# Shaping a nanobody against a DUF6036 protein

The starting design is a 121-residue nanobody, and the model cannot say with confidence how it sits on its target, a DUF6036 domain-containing protein from Bacillota. All structures and binding effects here come from computer modelling, not measurement.

Target sequence: MIFNKENILKTLNKYNFDSQNYIVISGAALVLQNVKEYTSDIDITVSNELYNQLLKKYSCTFEKEIENYNVWFIDNIINFSNHYYEKIEYIELFGYKVQTIKSVLKLKKQLNRSKDKKDIQHIMDFYKDTDEVK

Starting nanobody: QVQLQESGGGLVQAGGSLRLSCAASGRTSSIYATGWYRQAPGKERELVATILRSGRTNYADSVRGRFTIARDNAKNTVYLQMNSLNPEDTAVYYCNAQVLRSGELTVASYWGQGTQVTVSS

Here is the predicted structure of the unmutated complex.
């Protein structure tokens, strides 16, 4: 399944999680900021409070463990964990907290995963395009 | 430090047309994306159309084929041509500009005050 900006906004509205208790991150954050057009899921990092609420309310599917934090799916659409929630740099956009492009780039470079190469390239192209218009 | 002013809203009969304008002033050279959003009573604000600095456009499914977004760089103005209007298009329409500060990769977003569009049946 792939999501553009319209799909992400409609999906977040549909689930209606408390917007003050999560941050949209990674690929979804890049789509909301027009860095790329599509993402494969909607990644969020959540407060410990929302984390526990989501596990209680939904039949979450375990995806993986990262640095002793569990990562879950809701409906194969929302990917969430409470990893990094207190440390992620964000802006407020469209009524949601959204990870900054700078923060996404930094984290993806630190993780150095092959799957992140396309997003890093999208970010570098985006920066280059906006700089040249000046 | 971008200011946006919408205009062109009003009352129109179903099947009619309106053209909305979003005039930008201030540091307009930093704008990399301009968009129209709308909010009907009791609903969340939703994306209608965007135009990037490159000229690339995107439209919500509900308006594709009926609405056209365009930019006049000489006037620092983005237009939304709305054709074949129906009552479900009734909303306050807001202009949004996304600004990128070079070298920081930090996005700022600016909103206009909104302009009312009312489509009567």
């Amino acid at each position: 399944m792939i999501f553009n900006k319209e799909n992400i906004l409609k999906t977040l509205n549909k689930y209606n999680f408390d917007s003050q208790n999560y941050i949209v991150i990674s690929g979804a954050a890049l789509v909301l900021q027009n860095v790329k057009e599509y993402t494969s899921d909607i990644d969020i990092t959540v407060s410990n409070e929302l984390y526990n609420q989501l596990l209680k309310k939904y039949s979450c599917t375990f995806e993986k463990e990262i640095e002793n934090y569990n990562v879950w799916f809701i409906d194969n659409i929302i990917n969430f964990s409470n990893h990094y929630y207190e440390k992620i740099e964000y802006i407020e956009l469209f009524g949601y907290k959204v990870q900054t492009i700078k923060s996404v780039l930094k984290l993806k470079k630190q993780l150095n995963r092959s799957k992140d190469k396309k997003d890093i390239q999208h970010i570098m192209d985006f920066y280059k395009d906006t700089d040249e218009v000046k | 430090q971008v200011q946006l002013q919408e205009s062109g809203g009003g009352l129109v009969q179903a099947g009619g047309s309106l053209r909305l304008s979003c005039a930008a002033s201030g540091r307009t050279s930093s704008i990399y994306a301009t968009g129209w959003y709308r909010q009907a009573p009791g609903k969340e604000r939703e994306l209608v159309a965007t135009i990037l600095r490159s000229g690339r456009t995107n439209y919500a499914d509900s308006v594709r084929g009926r609405f056209t977004i365009a930019r006049d760089n000489a006037k620092n103005t983005v237009y939304l041509q709305m054709n074949s209007l129906n009552p479900e298009d009734t909303a306050v329409y807001y202009c949004n500009a996304q600004v990128l500060r070079s070298g920081e990769l930090t996005v700022a977003s600016y909103w206009g005050q909104g302009t009312q569009v009312t489509v009567s049946s």

Residues are numbered sequentially along each chain, without an antibody numbering scheme. Each candidate makes replacements in the running best, which at first is the starting design.

## The three binding loops

L105G, in the nanobody's CDR3 loop, ranks worse than the start. Glycine removes a hydrophobic side chain and loosens the backbone. Either could be costly, but neither design has a reliable placement from which to read contacts.

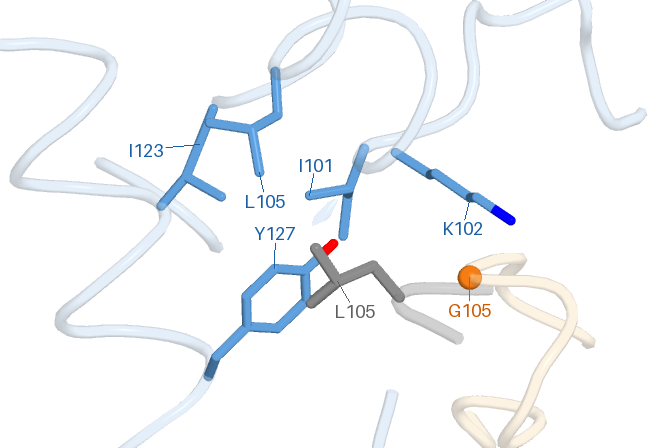
L105G with target I101, K102, I123 and Y127, showing the old side chain in gray, the new residue in orange and the target's residues in blue. These views use one predicted model apiece and draw its polar contacts as dashes; a bond that most other predictions lack is treated as absent in the text.

R53M + Y59T is expected to be a weaker binder. CDR2 gives up a positive charge and an aromatic ring, and the binding arrangement stays uncertain.

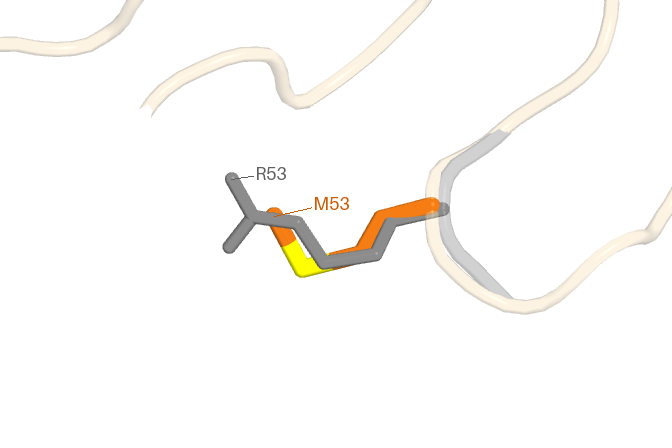
R53M, with the old binder overlaid on the new pose and no target residue near enough to draw.

R53F + G103N also ranks worse. It puts a ring in place of the CDR2 arginine and a small amide in place of a flexible CDR3 glycine. No dependable contacts explain the drop.

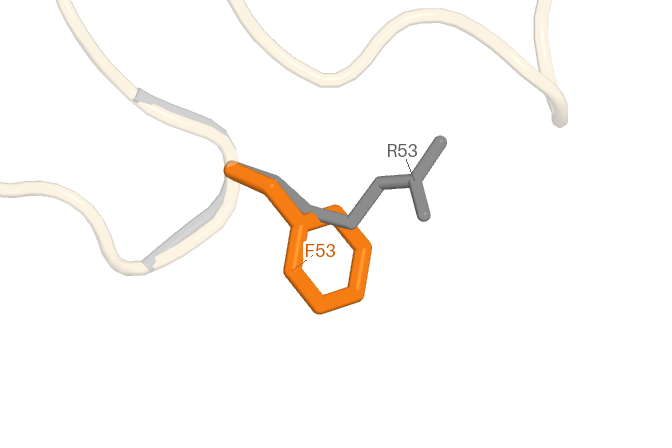
R53F, with the old binder superimposed on the new pose and no target residue within drawing range.

With L100Y, the expectation is a weaker binder. This CDR3 side chain becomes bulkier and gains a hydroxyl, but the nanobody still finds no clear seat.

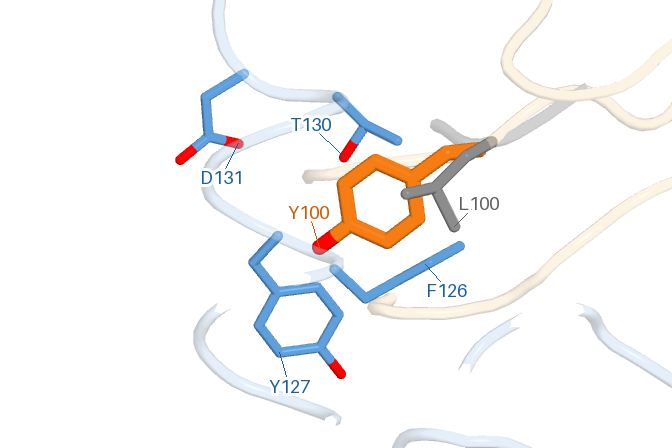
L100Y with target F126, Y127, T130 and D131.

R53Y + L100Q ranks worse than the start. CDR2 trades charge for an aromatic ring while the CDR3 leucine turns polar, and the two effects cannot be separated in a complex that remains ill-defined.

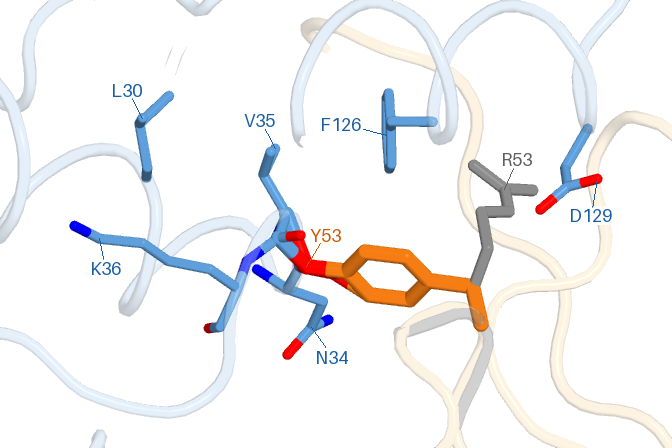
R53Y with target N34, K36, F126 and D129, the old binder overlaid on the new pose.

Y32K + L52A is expected to bind more weakly. Removing a ring from CDR1 and trimming a leucine in CDR2 leaves less hydrophobic surface to bury, though without a trustworthy pose that explanation is a guess.

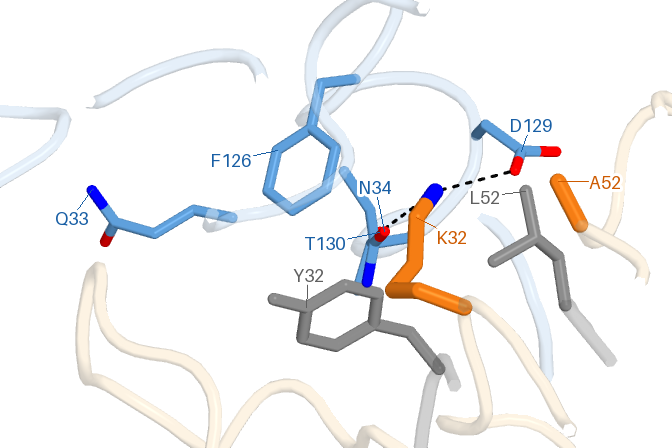
Y32K + L52A with target Q33, N34, F126 and T130.

Y32W + N96D ranks worse as well. It enlarges the CDR1 ring and adds a negative charge at the base of CDR3, leaving the placement unresolved.

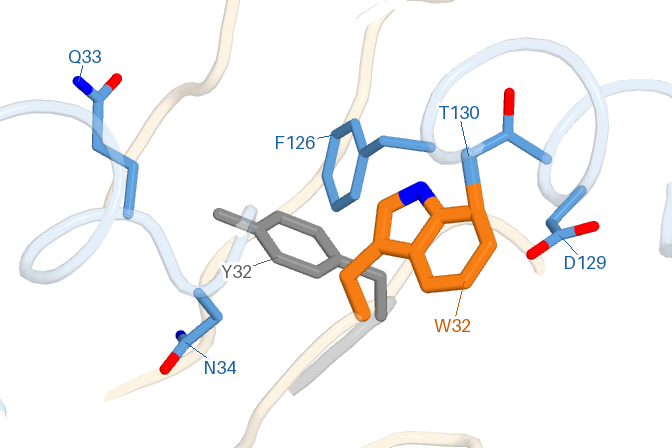
Y32W with target Q33, N34, F126 and T130.

## The middle of CDR3

R53F + S102Y is expected to be a weaker binder. Aromatic rings in CDR2 and midway along CDR3 yield no convincing complex, and the starting design remains the running best.

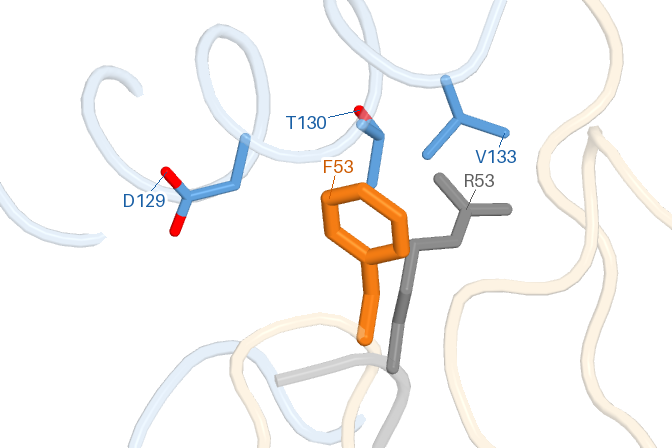
R53F with target D129, T130 and V133.

S102R + E104T ranks far better and becomes the running best. The nanobody now has a defined pose, in which its R102 brushes target D131 and K134 and its T104 grazes target K102. Such light contacts hardly explain so large a gain. Adding an arginine and removing a glutamate makes CDR3 more positive, which may suit the acidic D129, D131 and E132 near the target's C-terminus. Neither replacement is tested alone, so the credit belongs to the pair.

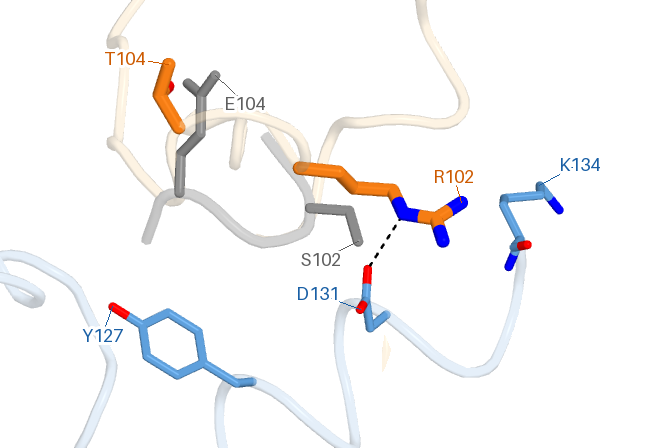
S102R + E104T with target Y127, D131 and K134.

## The returning side of CDR3

L105P ranks far worse than the new running best. The nanobody's leucine rests against Y127 on the target's last helix, and with proline the pose is no longer reliable. Proline offers less reach, restricts the backbone and cannot donate a backbone hydrogen bond, any of which could unsettle the loop.

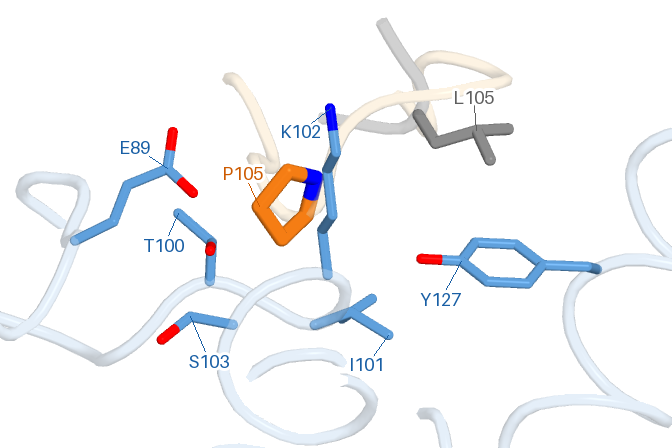
L105P overlaid on the earlier design's pose, with target T100, I101, K102 and Y127.

L105Y is expected to be a weaker binder. Tyrosine keeps the packing against target Y127 and adds both packing and a hydrogen bond to target D131, so the contacts do not account for the loss. With glycine, proline and tyrosine all falling short, this position seems to prefer leucine's size and shape.

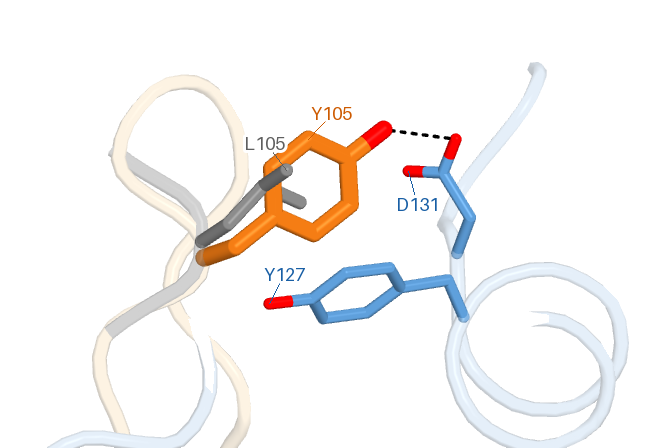
L105Y with target Y127 and D131.

For V107I, the ranking is far worse. The nanobody's valine lies against I91 on a target strand, and adding just one carbon leaves the model unsure of the pose. Both side chains are branched and hydrophobic, which suggests that space here is tight.

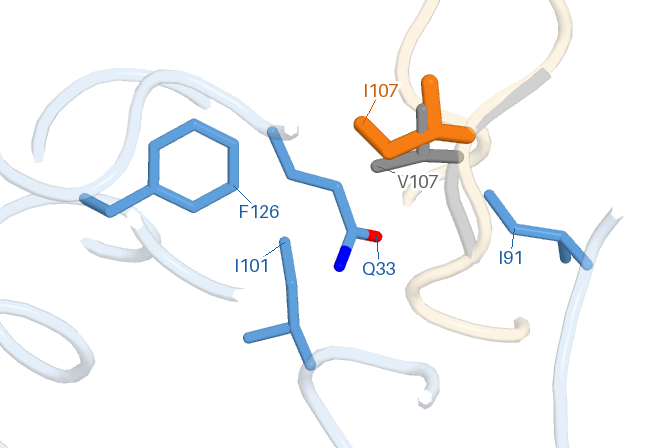
V107I with target Q33, I91, I101 and F126.

S29E + V107N is expected to be a far weaker binder, and it too loses the defined pose. In CDR1, S29 only skims target K134, whereas V107 has its hydrophobic contact with target I91. A polar amide probably suits that contact poorly, although the new glutamate may share the blame. The running best keeps L105 and V107.

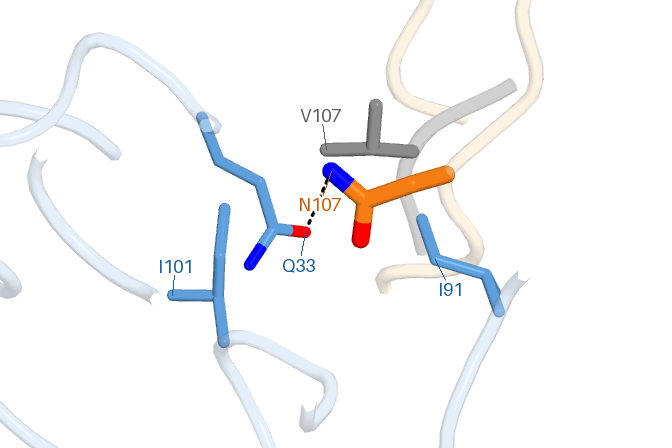
V107N with target Q33, I91 and I101.

## CDR2 and the target's tail

R53K + G103F ranks better, and both replacements are carried forward. In CDR2, arginine's hydrogen bond to the backbone of target T130 gives way to one from lysine to the backbone of target D131, despite the nearby positive charge of target K134. Position 103 in CDR3 makes no lasting target contact as either glycine or phenylalanine.

Contacts also shift elsewhere. The nanobody's R27 gains a salt bridge with target E132, and its R102 now packs against target Y127 and hydrogen bonds to that residue's backbone, while its L100 loses contact with Y127. The benefit may come from this resettling, which cannot be assigned to either replacement alone.

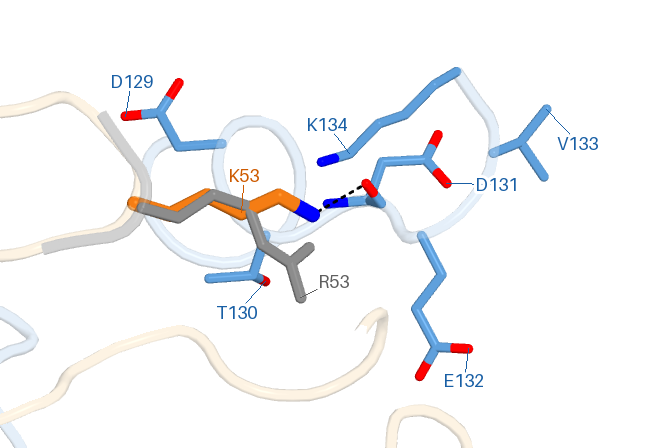
R53K with the target stretch from D129 to K134.

## The base of CDR3 and its neighbours

Q98L is expected to be a far stronger binder and joins the running best. The glutamine, early in CDR3, hydrogen bonds to target N34 and to the backbone of target L32. Leucine gives up both bonds and packs against F94 in a target loop. A likely reason for the gain is that interface hydrogen bonds largely replace bonds to water, whereas covering a phenylalanine with leucine takes two oily surfaces out of solvent.

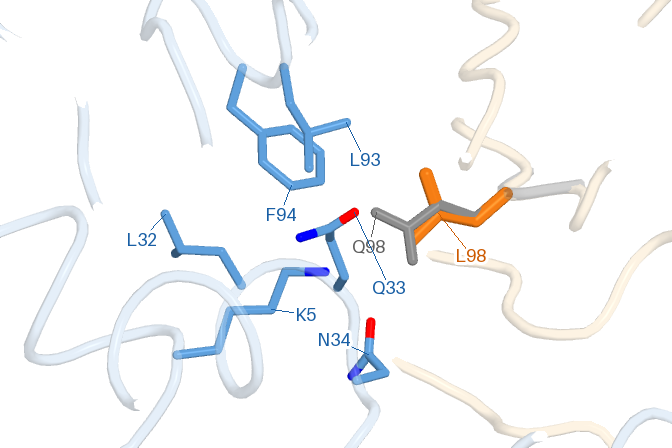
Q98L with target L32, Q33, N34 and F94.

L52Y + N96I ranks far worse. In the running best, L52 of CDR2 sits against target N34, and N96 of CDR3 only just reaches target F94. After the replacements, the nanobody has no dependable placement. Tyrosine may crowd target N34, or isoleucine may disturb the base of CDR3, but this candidate cannot tell the two apart.

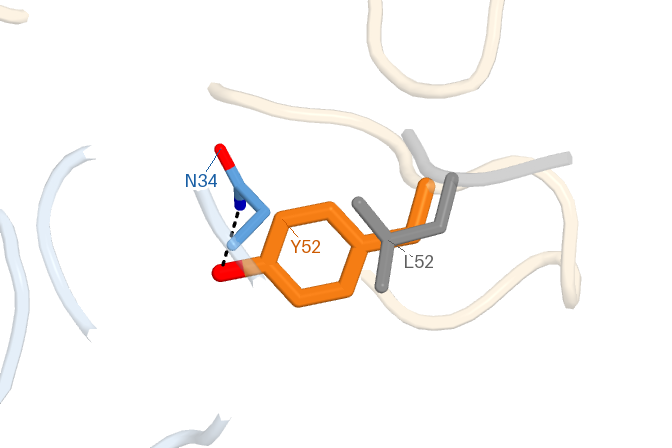
L52Y with target N34.

With N96D + L100A, a far weaker binder is expected. The nanobody's residue 96 still only grazes target F94, and its A100 keeps leucine's contact with target F126 while adding target T130. The losses appear elsewhere: its L98 leaves target F94 for Q33, and its K53 and R102 lose their hydrogen bonds to the backbones of target D131 and T130, respectively. The shorter side chain, the new charge or both may shift the nanobody enough to disturb these separate patches.

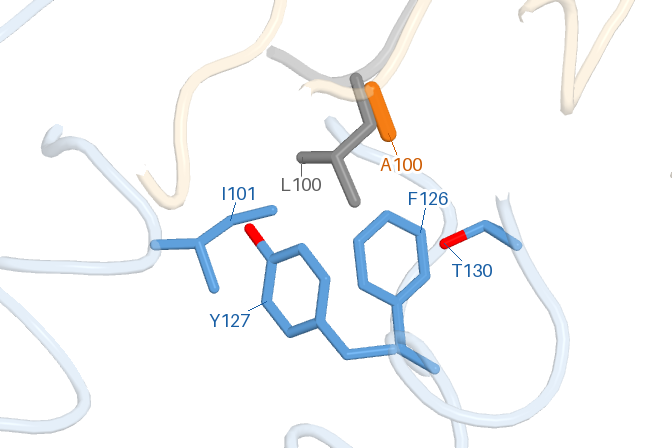
L100A with target I101, F126, Y127 and T130.

## The whole interface

The overall best design is R53K + Q98L + S102R + G103F + E104T. It ranks far better than the start, and its interface is predicted with confidence.

Final nanobody: QVQLQESGGGLVQAGGSLRLSCAASGRTSSIYATGWYRQAPGKERELVATILKSGRTNYADSVRGRFTIARDNAKNTVYLQMNSLNPEDTAVYYCNALVLRRFTLTVASYWGQGTQVTVSS

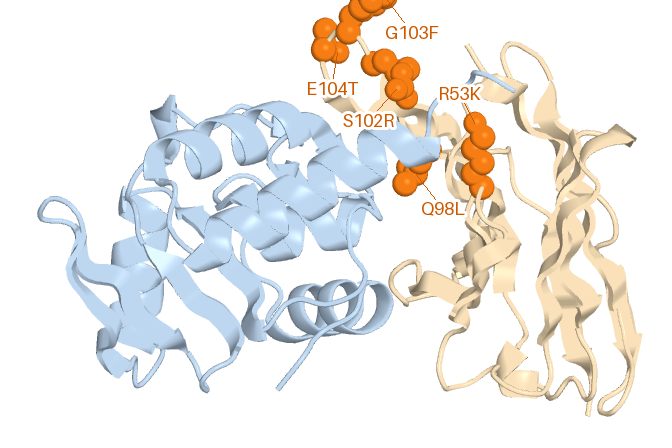
The final complex, with the target in pale blue, the binder in pale orange and side chains that differ from the start as orange spheres.

The predictions favor a binder that covers two aromatic patches on this target. Target F94 is met by the nanobody's L98 and its framework residues Y37 and W111, and leucine at 98 is the one improvement isolated by a single replacement. On the target's last helix, F126 is met by the nanobody's Y32 and L100, and Y127 by its R102 and L105. That last leucine also packs against target I101 and K102, pairing backbone to backbone with K102. Nearby, a compact valine is favored at binder position 107, which ends up against target Q33.

Around these patches, the predictions favor long, positively charged hydrogen bond donors. The nanobody's R102 bonds to target T130 and the backbone of Y127, its K53 bonds to the backbone of target D131, and its R56 forms a salt bridge with target E37. R102 is best kept with T104, and K53 with F103, since they improve the design as pairs.

The predictions argue against replacing the binder's L105, enlarging its V107 or putting tyrosine at 100. Changes at its positions 32, 52 and 96, and uncharged residues at 53, also fare poorly, though only tested alongside other replacements. Where a hydrophobic side chain already fits, the predictions favor keeping it over trading it for an extra hydrogen bond.